An antibody approaching this site on the Nif11 domain-containing protein faces a mixed chemical problem. Helices and a loop present many carboxylates, interspersed with arginines and nonpolar side chains. A binder has to cover the nonpolar surface without stripping water from charges that it leaves unpaired.

Target sequence: MITRDTLASQLRDYLQRRITRAALVDWAEHAMMDEEFDNQDFETIREITGRLGLADVREFGLTWEDFEGYLSRLGYRAKVDVVQAS

Starting antibody Fv: VH: QVQLLESGAELARPGASVKLSCKASGYTVTSYLLQWVRQRPGQGLEWIGAIIPSSGATRYSQKFKGKATLTADTSSSTASMQLSSLASEDSAVYYCARRAYPMVYWGQGTSVTVSS VL: DIQMTQSPSSLSASLGGKVTITCKANQDILNFLAWYQHKPGKGPRLLIYYSSKLKSGISSRFSGSGSGRDYSFSISNLEPEDAATYYCLQYLTEPFTFGGGTKLEIK

In silico complex, binder last:
Amino acid sequence: MITRDTLASQLRDYLQRRITRAALVDWAEHAMMDEEFDNQDFETIREITGRLGLADVREFGLTWEDFEGYLSRLGYRAKVDVVQAS
Amino acid sequence: QVQLLESGAELARPGASVKLSCKASGYTVTSYLLQWVRQRPGQGLEWIGAIIPSSGATRYSQKFKGKATLTADTSSSTASMQLSSLASEDSAVYYCARRAYPMVYWGQGTSVTVSS
Amino acid sequence: DIQMTQSPSSLSASLGGKVTITCKANQDILNFLAWYQHKPGKGPRLLIYYSSKLKSGISSRFSGSGSGRDYSFSISNLEPEDAATYYCLQYLTEPFTFGGGTKLEIK
């Protein structure tokens, strides 16, 4: 089942570079085809998941602002720390 | 950019089978869903089904179960649809399309003509 | 299966004018509706998705609205290139189903 939390975890893992864009797209495509979506927030979760399935398409590439917006709609905030490379 | 190149026109006799292909180019990732749609002469568009090439998972409209068989070859970035037991009502233009709901990129279409 | 009733089936309009096409579903499709432009010899072109969202790179002369079962699509400031057949698509539930199409002529 796809919930606001499982979707937010995929977005976080991509932004933290734990999964690739290709893996995010693959996950989204499988979710849209084979998974059930939580009735809570169904429209939002399904819309975002479907949009992630286009993330590897040039005209649909996602910006930081897009990801920040998606996380906000799911009830999350993104915070970026800039650290000195050593 | 993504391009979907479909195989060439097919002429077939009733009862035969044809295999249509759809090759993705400009992008080598095999984790995208491909869908198939047809248009019969003078008719609207009909959704046939979909395949995820990475897993081979398929979904079909009930109307096309037993008529269409979807396969994919990830090494060549090619999806295929076999149409079996062809009849005159199977004469149509067949499109493949790159998924994300809804379909965004479409092939140019493959004409299939079934004649006696 | 979800059935889509699209109207009108054909339409003629003047350059610079505006047209509106409608699709009605036989059940709530929760805004999972797209609009396509189709010209002979080419694959369909996505214009609008999720009822009202304009695909990147598509002119803002195209617009969509609606909810529930009732959806509308409009083209403003008509140009000669807008002559085509337009289809709605519901993509909430498989099998995905298209409206019957609207053939637009520009006179």

All structures and binding effects described here are computed, not measured. Numbering runs sequentially along each chain and follows no antibody scheme. Binder residues are marked heavy or light, and unmarked residues belong to the target. Each variant is made from the current lead, initially the starting design, and compared with it.

The first variant combines heavy Y101E with light L30K/L92I. Heavy Tyr101 rests against Met32, both light leucines touch Phe42, and the backbone of light Leu92 hydrogen-bonds to Arg46. The variant ranks far worse and yields no reliable pose. Placing charges at two nonpolar contacts may be costly, but the edits cannot be separated.

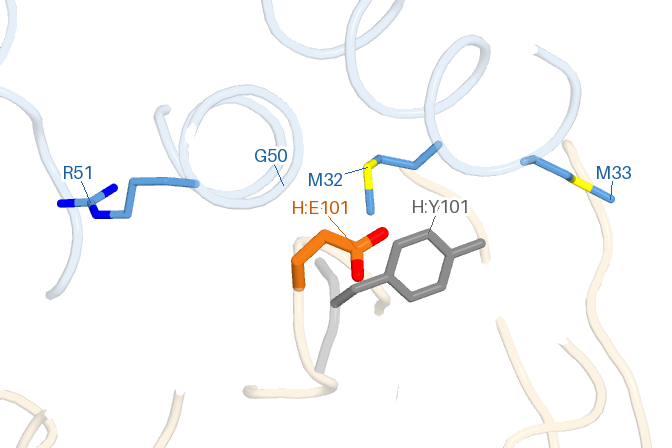
Heavy Y101E, overlaid on the lead's pose near Met32, Met33, Gly50 and Arg51, with the old side chain gray, the new one orange and target residues blue. Only one of the repeated predictions is pictured each time, with dashes for its possible hydrogen bonds; the discussion ignores those that don't recur across predictions.

Heavy R99V/A100V/Y101K rewrites part of CDR-H3. Heavy Arg99 grazes Glu29, Met32, Gly53 and Leu54, heavy Ala100 contacts Leu54, and heavy Tyr101 covers Met32. This is a far poorer predicted binder, with no dependable geometry. Two branched side chains may crowd the loop, and lysine may suit the Met32 surface poorly.

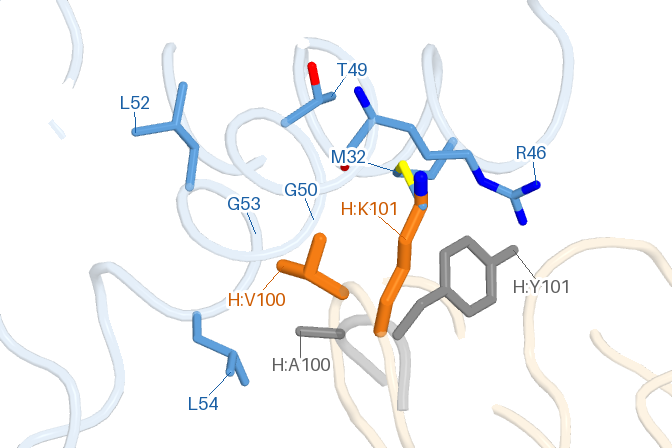
Heavy A100V/Y101K, overlaid on the lead's pose near Met32, Arg46, Gly53 and Leu54.

Heavy Y27H/A57Q comes with light Y91F. Heavy Tyr27 has no steady contact, heavy Ala57 just reaches Met33 and Asp34, and light Tyr91 hydrogen-bonds to Arg46 through its backbone. The combination is computed to be unfavorable, and its pose is uncertain. The contacts offer no clear explanation, since phenylalanine retains the same backbone groups.

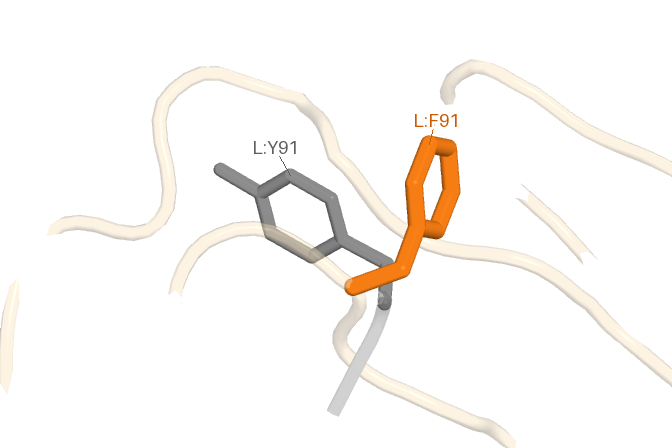
Light Y91F, with no target residue near enough to be drawn.

Heavy R99G alone removes the long side chain that brushes Glu29, Met32, Gly53 and Leu54. It ranks worse, and the complex cannot be placed with confidence. With so little direct contact at stake, the effect may involve the shape or flexibility of this version of the loop.

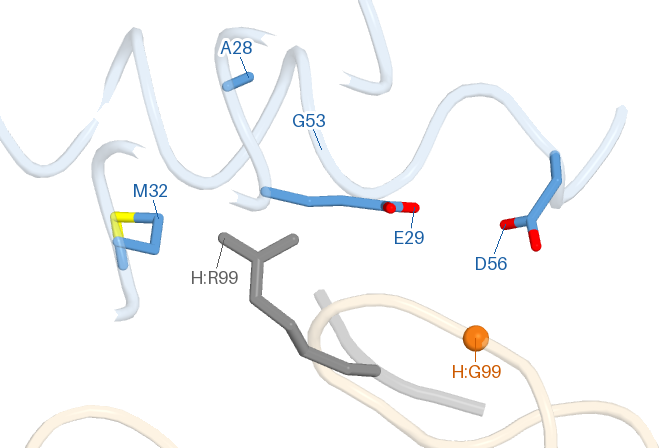
Heavy R99G near Glu29, Met32, Gly53 and Asp56.

Heavy Y27K/R59T/V104F alters the noncontacting heavy Tyr27 and two interface residues. Heavy Arg59 lies along Met33, hydrogen-bonds to its backbone and forms a salt bridge with Asp34, while heavy Val104 touches Leu54 and Phe60. The variant is computed to be strongly unfavorable. No trustworthy pose emerges, though threonine is probably too short to replace the arginine's interactions.

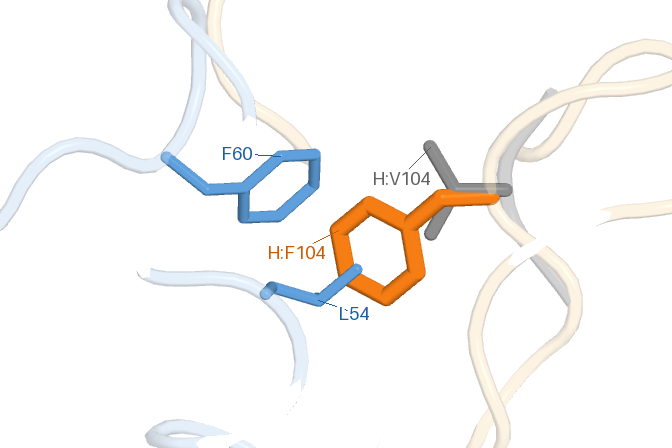
Heavy V104F, overlaid on the lead's pose beside Leu54 and Phe60.

Heavy Y101V/Y105M is paired with light L92I. Heavy Tyr101 covers Met32, heavy Tyr105 touches Val57 and hydrogen-bonds to Glu59, and light Leu92 engages Phe42 and Arg46. The result ranks far worse, with its binding mode unresolved. Losing two aromatic surfaces and a hydrogen-bonding hydroxyl is a plausible cause.

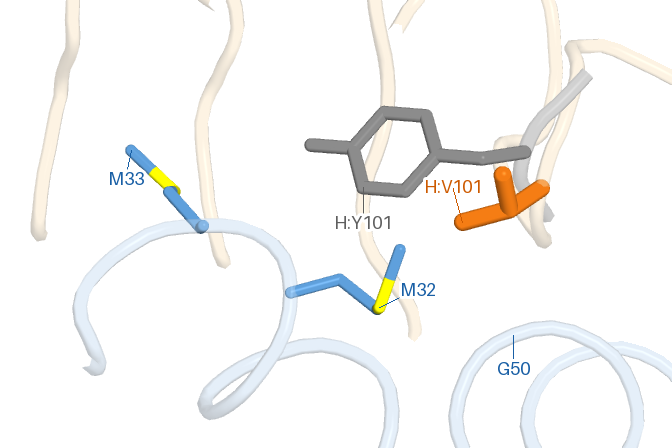
Heavy Y101V near Met32, Met33 and Gly50.

Heavy R59E with light K55I/L92W replaces the arginine at Met33 and Asp34, the lysine lying on Phe60 and the leucine at Phe42 and Arg46. A much poorer predicted binder results, without a reliable pose. Glutamate may repel Asp34, and tryptophan may be too bulky beside Phe42.

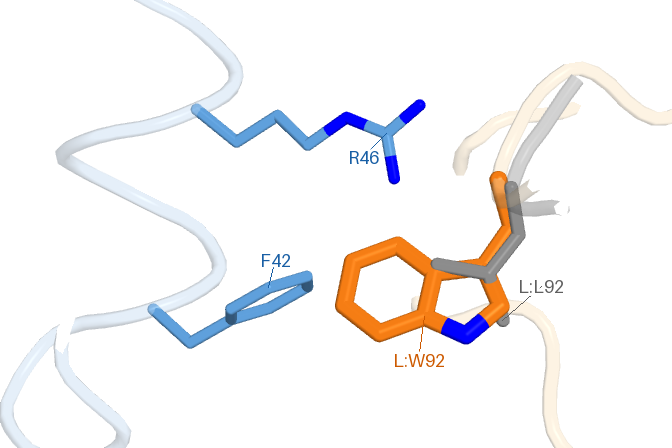
Light L92W, overlaid on the lead's pose beside Phe42 and Arg46.

Heavy Y105G with light F32R/Y50R replaces three aromatics. Heavy Tyr105 meets Val57 and Glu59, light Phe32 lies against Glu43 and Arg46, and light Tyr50 touches Glu47 and hydrogen-bonds to Glu43. The variant ranks far worse, and its new contacts are uncertain. Any attraction between the arginines and nearby glutamates apparently fails to repay the lost ring packing.

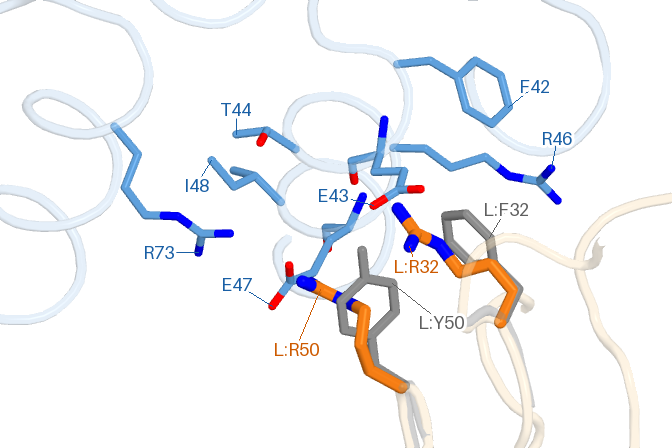
Light F32R/Y50R, overlaid on the lead's pose near Phe42, Glu43, Arg46 and Glu47.

Heavy S55T/R59K accompanies light L30G. Heavy Ser55 hydrogen-bonds to His30, heavy Arg59 engages Met33 and Asp34, and light Leu30 touches Phe42. These edits are computed to be unfavorable and leave the pose in doubt. Even conservative replacements may disturb hydrogen-bond geometry, and glycine offers Phe42 no side chain.

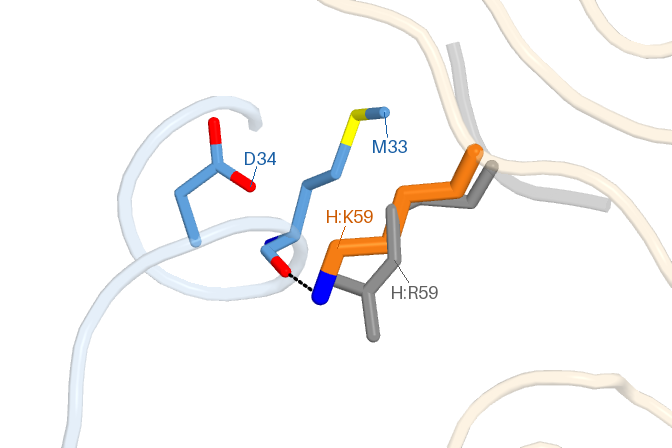
Heavy R59K beside Met33 and Asp34.

In heavy Y32T/Y101D/P102F, the residues replaced are heavy Tyr32, whose backbone hydrogen-bonds to Glu29, heavy Tyr101 on Met32, and heavy Pro102, which has no steady contact. The variant ranks better and becomes the current lead. Heavy Asp101 touches Met32 and Gly50 and forms a salt bridge with Arg46, heavy Phe102 covers Leu54 and Phe60, and heavy Thr32 only skims Glu29 and Asp56. Heavy Arg98 gains a hydrogen bond to the Gly53 backbone, while those from heavy Gln1 to Arg58 and light Tyr50 to Glu43 disappear. The new ion pair and nonpolar packing probably outweigh the losses. The contrast with the earlier heavy Y101E variant could reflect either side-chain length or the accompanying edits.

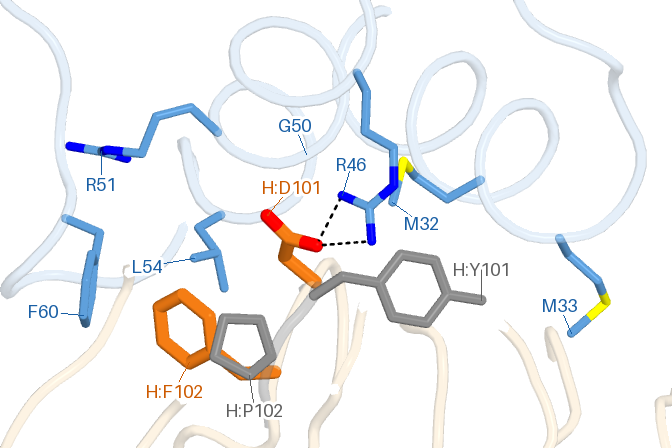
Heavy Y101D/P102F among Met32, Arg46, Gly50, Leu54 and Phe60.

Heavy A57L enlarges the alanine that scarcely reaches Met33 and Asp34. This single edit is computed to be favorable and is carried forward. Leucine lies against both residues, and heavy Ala50 now meets Met33, although heavy Arg59 loses its salt bridge with Asp34. Better burial of the methionine seems worth more than that ion pair.

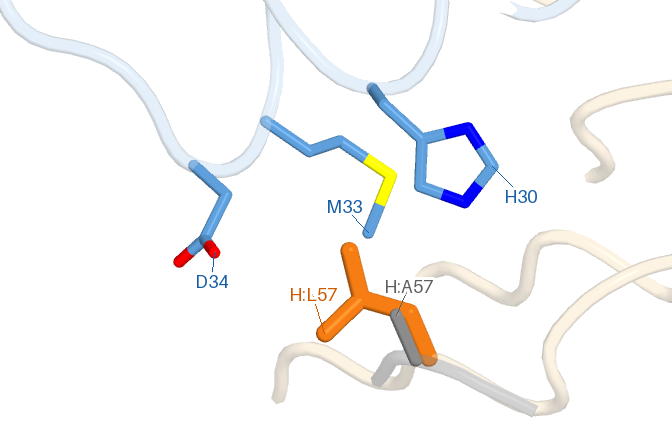
Heavy A57L near His30, Met33 and Asp34.

Heavy L34M/P53F/R99G changes heavy Leu34 and heavy Pro53, neither in steady contact, and heavy Arg99, which now grazes Glu29, Met32 and Met33. It ranks far worse. The methionine and phenylalanine stay off the target, and the glycine only brushes Glu29 and Leu54. Packing is lost between heavy Ile52 and Glu29, heavy Ala100 and Leu54, and heavy Asp101 and Gly50, suggesting an indirect rearrangement of the loops.

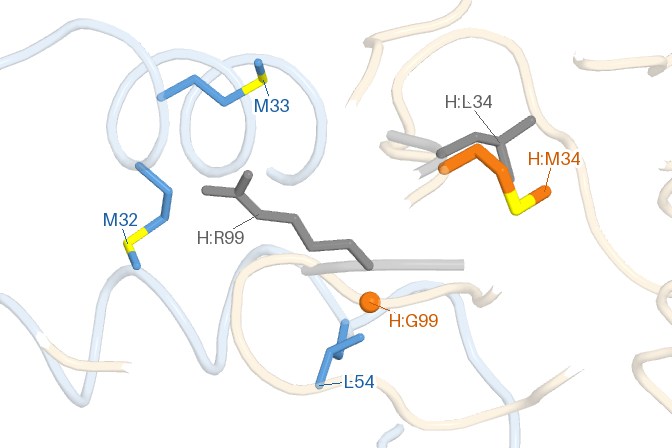
Heavy L34M/R99G with Met32, Met33 and Leu54.

Heavy L34M/P53F, at the same two noncontacting positions, is next combined with light E94M, where the glutamate hardly reaches Met33. The ranking is essentially unchanged, and the current lead stays. Light Met94 settles against Met33, while heavy Arg99 touches Leu54 and Val57 and pairs with Asp56. These gains may be offset as heavy Ile52 leaves Glu29 and heavy Arg98 loses its bonds to Glu29 and Gly53.

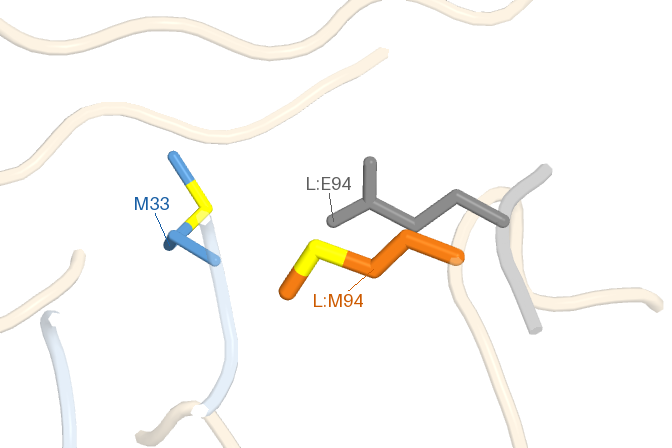
Light E94M beside Met33.

Heavy P53F/R99G with light E94M again replaces the noncontacting proline, the loosely engaged arginine and the glutamate at the edge of Met33. This is a better predicted binder, and all three edits enter the current lead. Light Met94 contacts Met33, heavy Gly99 skims Leu54, and heavy Phe53 has no steady contact. Heavy Arg98 loses its hydrogen bond to Gly53, and heavy Ala100 leaves Leu54. Added cover for Met33 may help, but the contacts do not fully explain the result. Heavy R99G also appears in two unfavorable variants, so its effect likely depends on the surrounding sequence.

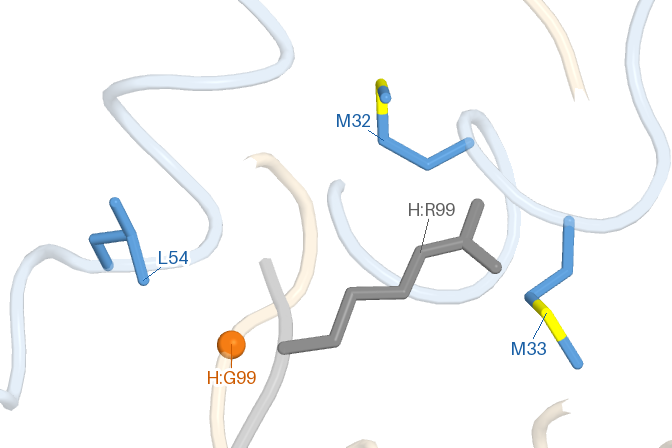
Heavy R99G near Met32, Met33 and Leu54.

Heavy T32H/D101Q comes with light F32Y. Heavy Thr32 grazes Glu29, heavy Asp101 pairs with Arg46 and touches Gly50, and light Phe32 lies against Arg46 and Glu47. The set is computed to be strongly unfavorable. Heavy His32 hydrogen-bonds to the Glu35 backbone, heavy Gln101 touches Met32, and light Tyr32 meets Leu54, while heavy Ala50 and light Tyr50 lose contacts. Neutral glutamine cannot preserve the salt bridge, which may help keep the interface in register.

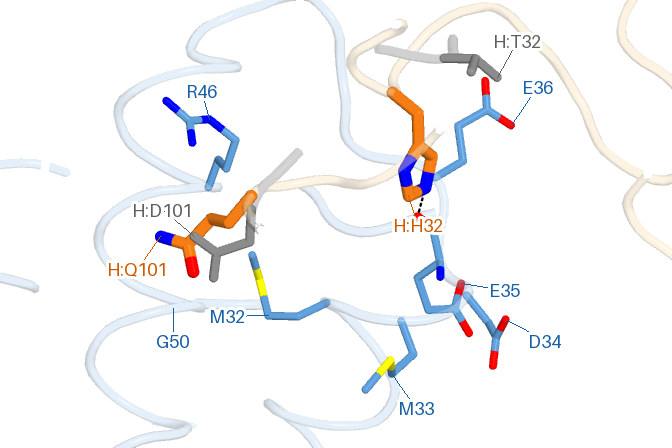
Heavy T32H/D101Q near Met32, Glu35, Arg46 and Gly50, with the lead overlaid on the variant's pose.

Heavy T32Y/L33K/F102W replaces the threonine near Glu29, the leucine that touches Glu29 and Met33 and bonds to Glu29 through its backbone, and the phenylalanine on Leu54 and Phe60. The variant ranks far worse. The pose shifts, leaving heavy Lys33 without steady contact, heavy Tyr32 just reaching Glu36 and heavy Trp102 grazing Met32. Neighboring contacts with Asp26, Gly50 and Gly53 are also lost. A charge beside Met33 and a larger ring at Leu54 may both fit poorly.

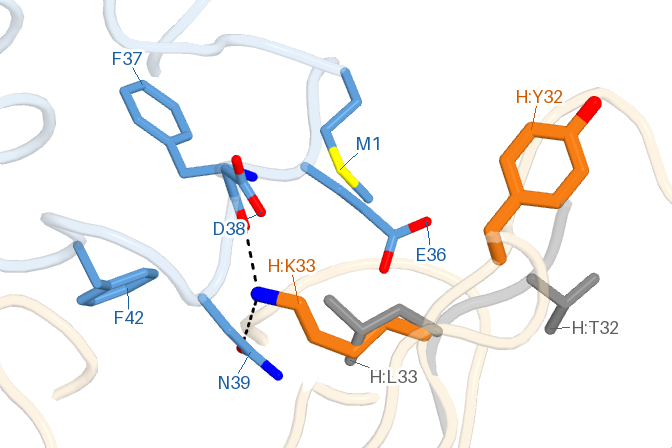
Heavy T32Y/L33K near Glu36, Phe37 and Asp38, with the lead overlaid on the variant's pose.

The best design overall carries heavy Y32T/P53F/A57L/R99G/Y101D/P102F and light E94M. It ranks far better than the start, and its interface is predicted with confidence.

Final sequence: VH: QVQLLESGAELARPGASVKLSCKASGYTVTSTLLQWVRQRPGQGLEWIGAIIFSSGLTRYSQKFKGKATLTADTSSSTASMQLSSLASEDSAVYYCARGADFMVYWGQGTSVTVSS VL: DIQMTQSPSSLSASLGGKVTITCKANQDILNFLAWYQHKPGKGPRLLIYYSSKLKSGISSRFSGSGSGRDYSFSISNLEPEDAATYYCLQYLTMPFTFGGGTKLEIK

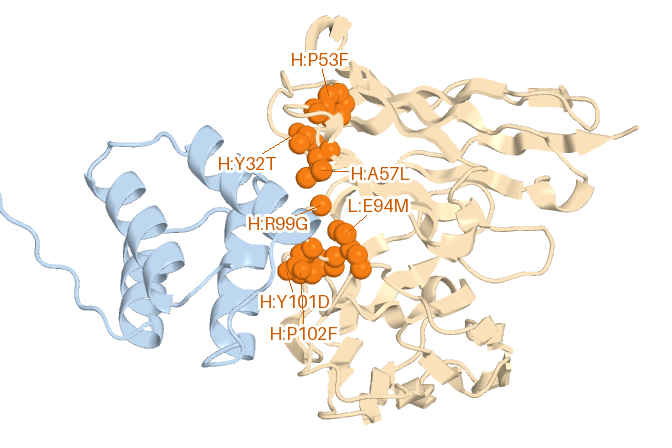
The final complex, with the target pale blue, the binder pale orange and side chains that differ from the start as orange spheres.

The predictions favor nonpolar cover for three patches on this target. Met33 is surrounded by heavy Leu33, heavy Ala50, heavy Ile52, heavy Leu57 and light Met94, with heavy A57L the only gain traced to a single edit. The Leu54 and Phe60 patch takes a phenyl ring at heavy 102 and a compact valine at heavy 104, supported by light Tyr49 and light Lys55. Phe42 takes leucines at light 30 and 92.

Around these patches, the predictions favor well-placed polar partners. Arg46 receives an aspartate at heavy 101 and backbone hydrogen bonds from light 91 and 92. Arginines at heavy 98 and 59 meet Asp56 and the Met33 backbone, and serines at heavy 54 and 55 meet Asp26 and His30. Aromatic rings at heavy 105, light 32 and light 50 lie beside the target's glutamates. Trading such packing residues for positive charges is best avoided despite the acidic surface, as is removing the charge of heavy Asp101 or heavy Arg59, although these cautions rest on variants with several edits.